# Side-chain changes in an antibody Fv against a Flavobacteriia VHS domain-containing protein

Target sequence, possibly a single domain of the protein: MNIELIKTELAQRVEQLVITRQNSKKATMKVVHKVKSWSDKVAETEDLIHKVYHTLHEVLQQNGIHFKNEIEKEGFVSFMEPTVNDLVIKNMAD

Starting Fv: VH: QVQLQQSGPRLVRPSQTLSLTCAISGDSVSNTETAWSWIRQSPSRGLEWLGRTLLLNGWKNYYAVSVKSRITVNPDTSRNQFTLQLNSVTPEDTALYYCARRDLAGPISRVFDYWGQGTLVTVSS VL: QSALTQPASVSGSPGQSITISCTGTSSDIGYYDYVSWYQQHPDKAPKVLLYDVSKRPSGVSSRFSGSKSGNTASLTISGLQAEDQADYHCSSYLFTGIFVFGGGTKLTVL

This is the structural model for those sequences.
Amino acid sequence: MNIELIKTELAQRVEQLVITRQNSKKATMKVVHKVKSWSDKVAETEDLIHKVYHTLHEVLQQNGIHFKNEIEKEGFVSFMEPTVNDLVIKNMAD
Amino acid sequence: QVQLQQSGPRLVRPSQTLSLTCAISGDSVSNTETAWSWIRQSPSRGLEWLGRTLLLNGWKNYYAVSVKSRITVNPDTSRNQFTLQLNSVTPEDTALYYCARRDLAGPISRVFDYWGQGTLVTVSS
Amino acid sequence: QSALTQPASVSGSPGQSITISCTGTSSDIGYYDYVSWYQQHPDKAPKVLLYDVSKRPSGVSSRFSGSKSGNTASLTISGLQAEDQADYHCSSYLFTGIFVFGGGTKLTVL
Repeated sequence: MNIELIKTELAQRVEQLVITRQNSKKATMKVVHKVKSWSDKVAETEDLIHKVYHTLHEVLQQNGIHFKNEIEKEGFVSFMEPTVNDLVIKNMAD
Repeated sequence: QVQLQQSGPRLVRPSQTLSLTCAISGDSVSNTETAWSWIRQSPSRGLEWLGRTLLLNGWKNYYAVSVKSRITVNPDTSRNQFTLQLNSVTPEDTALYYCARRDLAGPISRVFDYWGQGTLVTVSS
Repeated sequence: QSALTQPASVSGSPGQSITISCTGTSSDIGYYDYVSWYQQHPDKAPKVLLYDVSKRPSGVSSRFSGSKSGNTASLTISGLQAEDQADYHCSSYLFTGIFVFGGGTKLTVL
């Protein structure tokens, strides 16, 4: 497994995902302008985390990486958690 | 046969720490093929996964974003149990709390196969 | 506010079939085939009814079936019986070991 290739592909795809989200938000904001609450920010953070992990799964599949069982998957997810958290923080700063 | 037995106080004051215990029989908290979880249920939110612990080259914890800053799940191998600590509680934390098991090695590894009996915790001044 | 959307209640008469929906997103239900359903009777813990969209654990009646299309999963109960009166919860397991749940559906058998 080439971990640096996986991290690079993940970062590139997360950037594109965020651009697409921001374009959708611009269209929505033309209709409704609202001040975000703390609970709205929590919900947005969870949604982005779920989408980043979904993207990671796609990158693994495209590179032919499969886990034998849930135990191996949980180990890889734990290893990748800092990378995912950094990407979420970077892309939630707007 | 696996059984999960819950214990802990039913009333907690706001700003205090909610602490619950889940005692395990028929399995071990240190079983490397299982994950041990806390889930709560309220009328307004339904079921809500809070987090889990599992033994994978050391204890690994993972928590829901909504509670991540306040939650700790602790295994206790000597007593074969695991605990939930939720700090700084508010009335919004009033819920029926469950502990639950997930068998990571089995074909149904993506569901909770055994549940505790539930503990209704009220957070009230 | 639940991550997955279920109707608050459904009802049916004995012998009928009913369907309970569970709607998520393309990042959970739409992408993964890891939808599960739980049955919960009053004062009882939830019990697994279906997993991986349509699979039944041992001991679960074939009257319970599941399907998924796009971002919506469905639980169908055929030959409705009085004992089916309960709350029903959908969940989606995400790649990361995270679980999201619907708000629950109360089934009344009339």

The site on this VHS domain-containing protein is mostly helical. The antibody's heavy chain (HC) sets arginines against target Glu70 and Glu74, while its light chain (LC) meets target His50, His54, His57 and a largely hydrophobic patch around Leu56, Leu60, Phe67 and Val77. Binder residues are marked HC or LC, and unmarked residues belong to the target. Numbering is sequential along each chain.

All structures and outcomes here are computed predictions, not experimental results. Each trial modifies, and is compared with, the best design so far, called the template.

## Trial 1. LC Y31G

LC Tyr31, in CDR-L1, lies against His54, His57 and Glu58 and hydrogen-bonds to His57 and Gln61. When it becomes glycine, predicted binding goes up, and the change is kept.

LC Gly31 only grazes the two histidines, while LC Ser27 shifts from His54 to His50. Lost contacts do not explain a gain, but the bulky ring may have hindered the loop's seating.

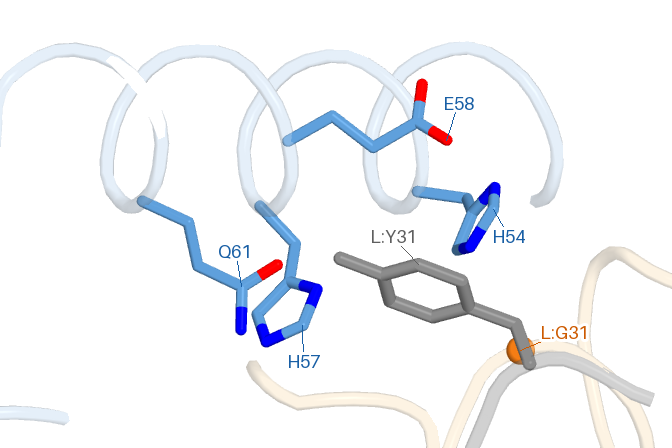
LC Y31G, with the old side chain in gray, the new residue in orange and target His54, His57, Glu58 and Gln61 in blue. Only one of the repeated predictions is pictured each time, with dashes for its possible hydrogen bonds; some don't hold up in repeat predictions, and the text doesn't count them.

## Trial 2. HC L104P + LC T96N

HC Leu104, in CDR-H3, touches Glu70, Ile71 and Glu74, and LC Thr96, in CDR-L3, touches Tyr53 and Val77. With both changes, the modelled hold on the target tightens, giving a new template.

HC Pro104 rests on Glu70 and Ile71 and makes a backbone-to-backbone hydrogen bond with Glu70. LC Asn96 retains only Tyr53, which LC Phe95 now also reaches. Proline may steady its loop, but either change could account for the gain.

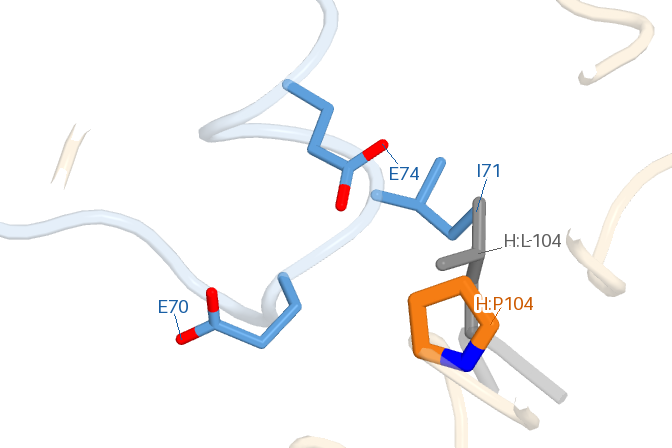
HC L104P beside target Glu70, Ile71 and Glu74.

## Trial 3. LC L94E

LC Leu94, in CDR-L3, leans on His50. Replacing it with glutamate weakens predicted binding, so the template stands.

LC Glu94 keeps that contact and adds a hydrogen bond to His50, but LC Ser27 loses His50 and Lys51. The new bond may not repay the cost of partly burying a charge.

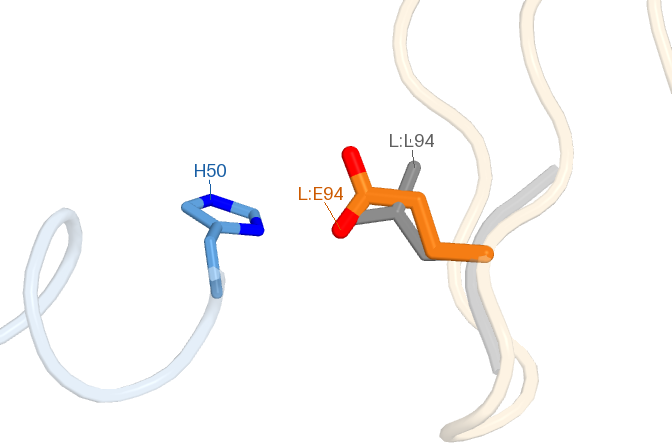
LC L94E beside target His50.

## Trial 4. HC E33Y + LC G31S

HC Glu33, in CDR-H1, has no stable target contact, while the LC Gly31 backbone hydrogen-bonds to His54 in this template. When both are changed, computed binding goes down, and neither change is kept.

HC Tyr33 meets Ile71, and LC Ser31 touches and hydrogen-bonds to His54. However, Glu74 loses its salt bridge to HC Arg52 and its contact with HC Leu54, and the HC Pro104 backbone bond disappears. The added bulk at either site may displace the heavy chain.

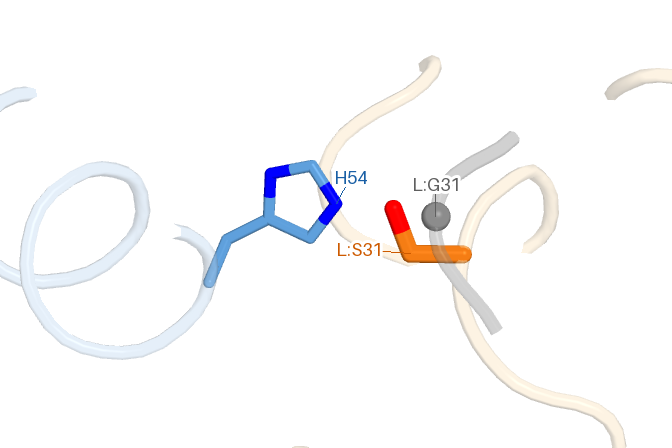
LC G31S beside target His54.

## Trial 5. HC S109M + LC Y32H

HC Ser109, in CDR-H3, sits against Glu70, and LC Tyr32, in CDR-L1, against His54 and His57. With this pair of changes, the predicted hold loosens sharply, and the template stays.

HC Met109 contacts Ile71 instead, HC Pro104 loses Glu70 and Ile71, and LC His32 scarcely reaches the histidines. Crowding by methionine, poorer packing by the smaller ring, or both may be responsible.

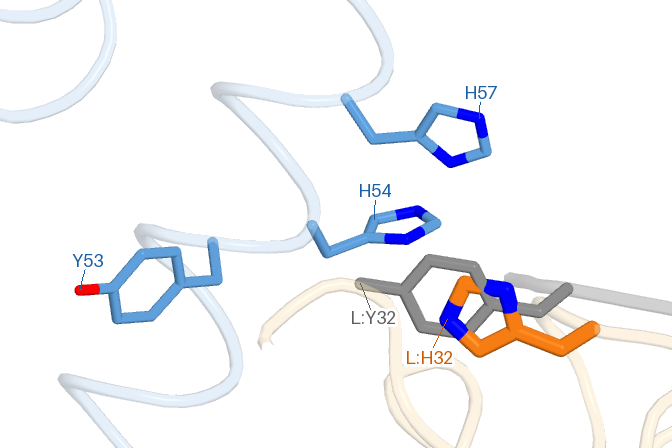
LC Y32H beside target Tyr53, His54 and His57.

## Trial 6. HC A105D

HC Ala105, in CDR-H3, only brushes Asn69 and Ile71. Aspartate here has essentially no effect on predicted binding and is not adopted.

HC Asp105 finds no steady partner. HC Pro104 again loses Glu70 and Ile71, suggesting that this loss alone does not explain the large drop in trial 5.

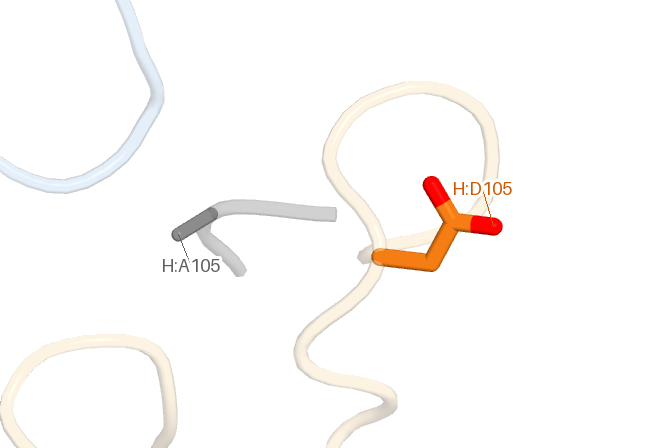
HC A105D, with the old binder laid onto the new pose and no target residue near enough to draw.

## Trial 7. HC K60N + LC V100E

HC Lys60, in CDR-H2, lightly touches Ser78, as LC Val100, in CDR-L3, does His50. When both are replaced, modelled binding stays about level, and the template is retained.

Each new residue hydrogen-bonds to its predecessor's neighbor. HC Leu56 gains Gly75, while HC Tyr62 loses Glu81. Such peripheral hydrogen bonds may merely replace bonds to water.

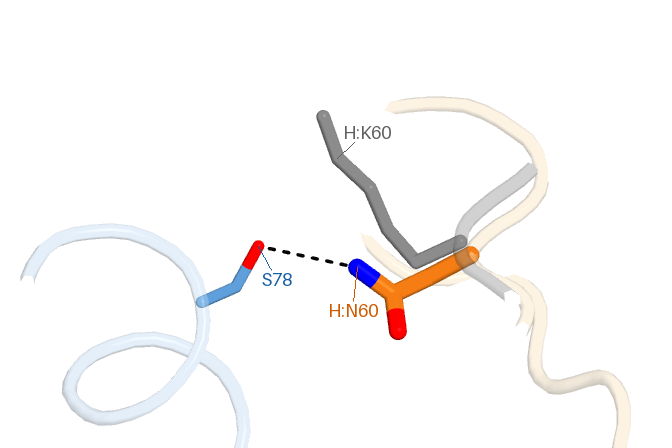
HC K60N beside target Ser78.

## Trial 8. HC T34N

HC Thr34, in CDR-H1, makes no lasting contact with the target. With asparagine, the predicted hold is about unchanged, so threonine remains.

HC Asn34 is equally unengaged, which probably explains why this polar exchange matters little.

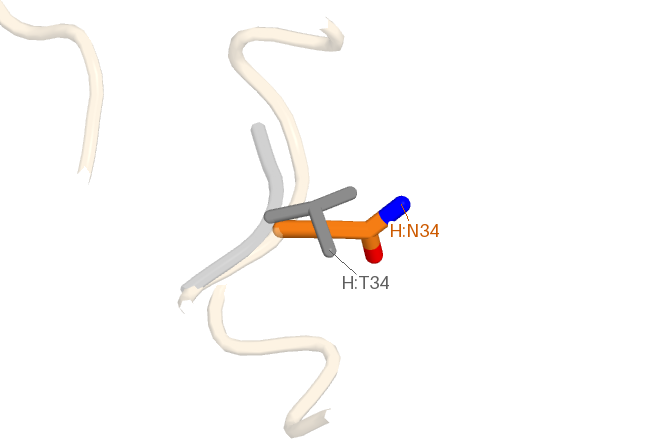
HC T34N, with no target residue near enough to draw.

## Trial 9. LC L94D + LC F95V

LC Leu94 touches His50. Its CDR-L3 neighbor LC Phe95 nestles among Tyr53, Leu56, His57, Leu60, Phe67, Lys73 and Val77, and its backbone hydrogen-bonds to Lys73. The double change greatly weakens predicted binding and is discarded.

The variant cannot be placed reliably on the target, so its contacts are unknown. Valine is probably too small to fill the ring's space, and aspartate may repeat the penalty of glutamate in trial 3, but their shares cannot be separated.

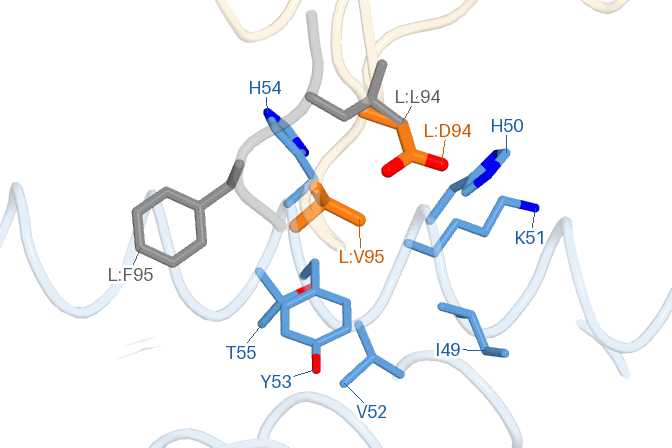
LC L94D + LC F95V laid onto the earlier design's pose, beside target residues Ile49 through Thr55.

## Trial 10. HC P104L + LC N96I

HC Pro104 touches Ile71 and Glu70, bonding to the latter's backbone, and LC Asn96 touches Tyr53. When both are changed, computed binding goes down, so the template stands.

HC Leu104 keeps the packing without the bond, and LC Ile96 reaches Tyr53 and Val77. LC Tyr93 loses hydrogen bonds to Lys73 and Glu74, and LC Phe95 its bond to Lys73. The branched isoleucine may distort CDR-L3, although its effect is not isolated.

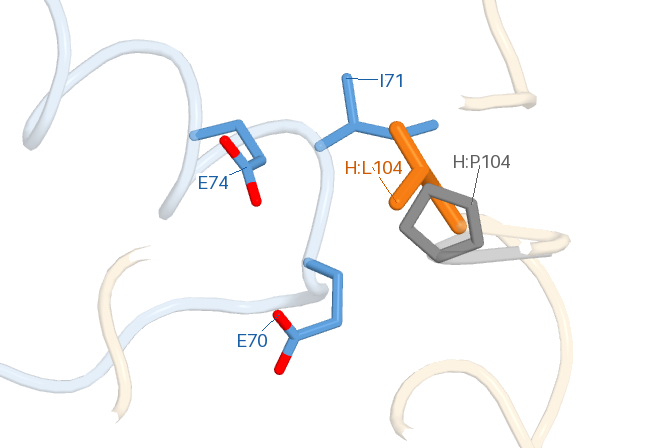
HC P104L beside target Glu70, Ile71 and Glu74.

## Trial 11. HC E33F + LC G97Y

HC Glu33 lacks a steady target partner, and LC Gly97, in CDR-L3, just skims Lys73 and Glu74. With aromatic rings at both positions, the modelled hold loosens, and the pair is dropped.

HC Phe33 meets Ile71, while LC Tyr97 lies against Glu74 and Val77 and hydrogen-bonds to Glu81. As in trial 4, HC Arg52 and HC Leu54 lose Glu74, and HC Pro104 loses its backbone bond. The repetition suggests, without proving, that a ring at HC position 33 disturbs these contacts.

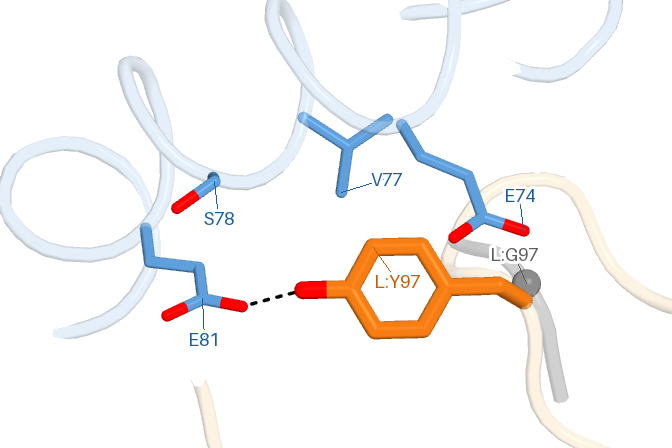
LC G97Y beside target Glu74, Val77, Ser78 and Glu81.

## Trial 12. HC R52K + HC R102G

HC Arg52, in CDR-H2, and HC Arg102, in CDR-H3, both form salt bridges with Glu74. Changing them together weakens predicted binding, so both arginines stay.

HC Lys52 preserves its bridge, but HC Gly102 makes no stable contact, and HC Pro104 loses Ile71 and its backbone bond. Removing a positive charge beside Glu74 is a plausible cost, one that a new bridge from HC Lys68 to Glu81 apparently cannot offset.

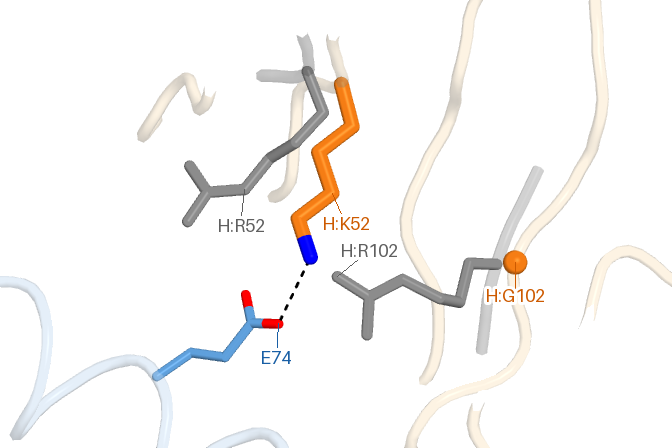
HC R52K + HC R102G beside target Glu74.

## Trial 13. HC R110H

HC Arg110, in CDR-H3, lies against Glu70 and forms a salt bridge with it. When it becomes histidine, computed binding stays roughly the same, and the template is retained.

HC His110 still touches Glu70 and hydrogen-bonds to it, which seems an adequate substitute. The HC Pro104 backbone bond is lost without evident cost.

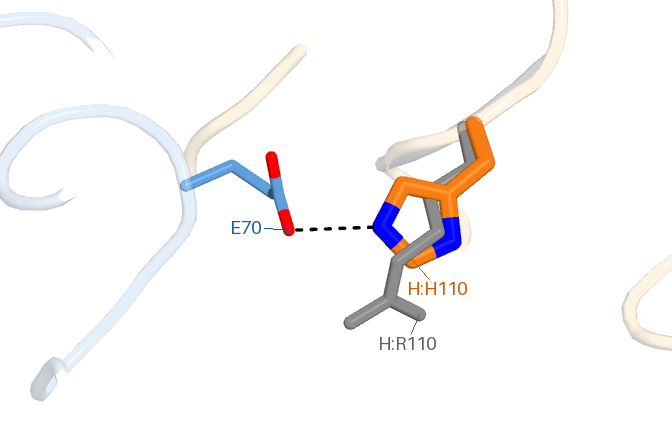
HC R110H beside target Glu70.

## Trial 14. HC P104L + HC F112L

HC Pro104 contacts Glu70 and Ile71 and has its backbone bond, whereas HC Phe112, also in CDR-H3, has no steady target contact. With leucine at both positions, the predicted hold tightens, and this variant becomes the template.

HC Leu104 gives up the bond but spans Glu70, Ile71 and Glu74. HC Glu33 reaches Ile71, and HC Arg102 adds a salt bridge to Glu70, though close to the like-charged Lys73. HC Leu112 stays off the target and may reshape the loop indirectly. Since HC P104L also appears in trial 10, the accompanying change seems to matter.

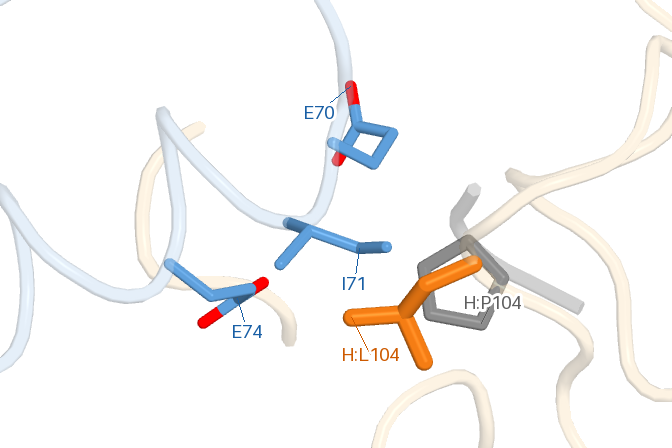
HC P104L with target Glu70, Ile71 and Glu74.

## Trial 15. HC L56W

HC Leu56, in CDR-H2, rests on Glu74. Tryptophan here has no appreciable effect on predicted binding and is not kept.

HC Trp56 lies against Gly75 and Ser78 instead. LC Tyr93 and LC Ile98 regain packing with Lys73 and His50, respectively, while HC Leu104 loses Glu74. These gains and losses may cancel.

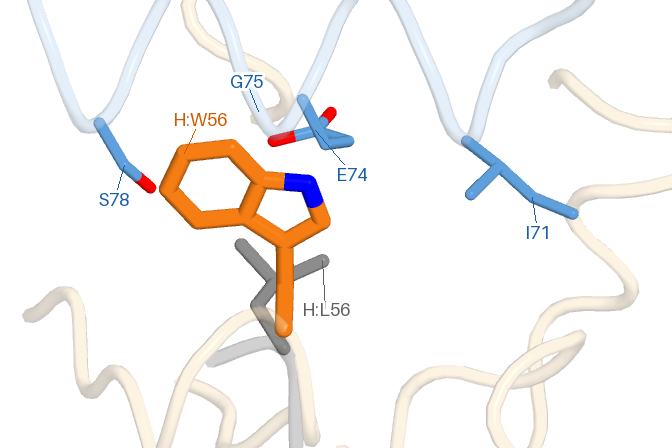
HC L56W beside target Ile71, Glu74, Gly75 and Ser78.

## The final design and what the target favors

The best design comes from trial 14 and carries LC Y31G + LC T96N + HC F112L, with HC position 104 back at leucine. It is predicted to bind far better than the starting Fv, and its interface is modelled with confidence.

Final Fv: VH: QVQLQQSGPRLVRPSQTLSLTCAISGDSVSNTETAWSWIRQSPSRGLEWLGRTLLLNGWKNYYAVSVKSRITVNPDTSRNQFTLQLNSVTPEDTALYYCARRDLAGPISRVLDYWGQGTLVTVSS VL: QSALTQPASVSGSPGQSITISCTGTSSDIGGYDYVSWYQQHPDKAPKVLLYDVSKRPSGVSSRFSGSKSGNTASLTISGLQAEDQADYHCSSYLFNGIFVFGGGTKLTVL

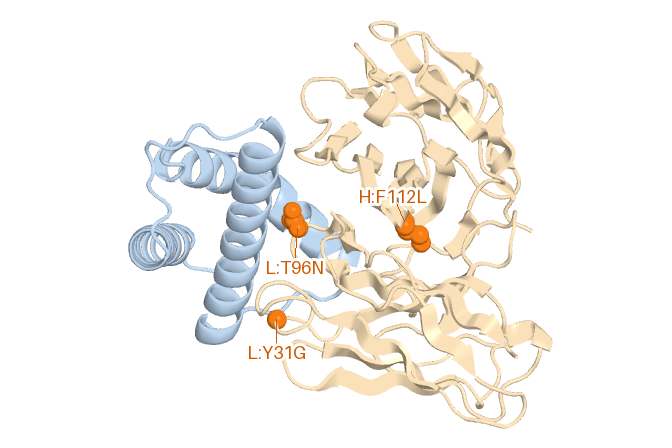
The final complex, with the target in pale blue, the binder in pale orange and side chains that differ from the start as orange spheres.

The predictions favor a binder with two anchors. One is a large hydrophobic ring, LC Phe95, in the patch around Leu56, Leu60 and Phe67, supported by nonpolar LC Leu94 and hydrogen-bonding LC Tyr93. The other is positive charge from HC Arg52 and HC Arg102 at the acidic Glu70 and Glu74 region, where HC position 110 accepts either arginine or histidine.

Around these anchors, the predictions favor glycine at LC position 31. On the evidence of paired changes only, they also favor polar LC Asn96, aromatic LC Tyr32, small HC Ser109 and leucines at HC positions 104 and 112.

They argue against an acid at LC position 94 and, less certainly, against shrinking LC Phe95 or placing rings at HC position 33 and LC position 97. Extra hydrogen bonds at the rim bring little predicted benefit, so a change is best judged by whether it leaves both anchors well seated.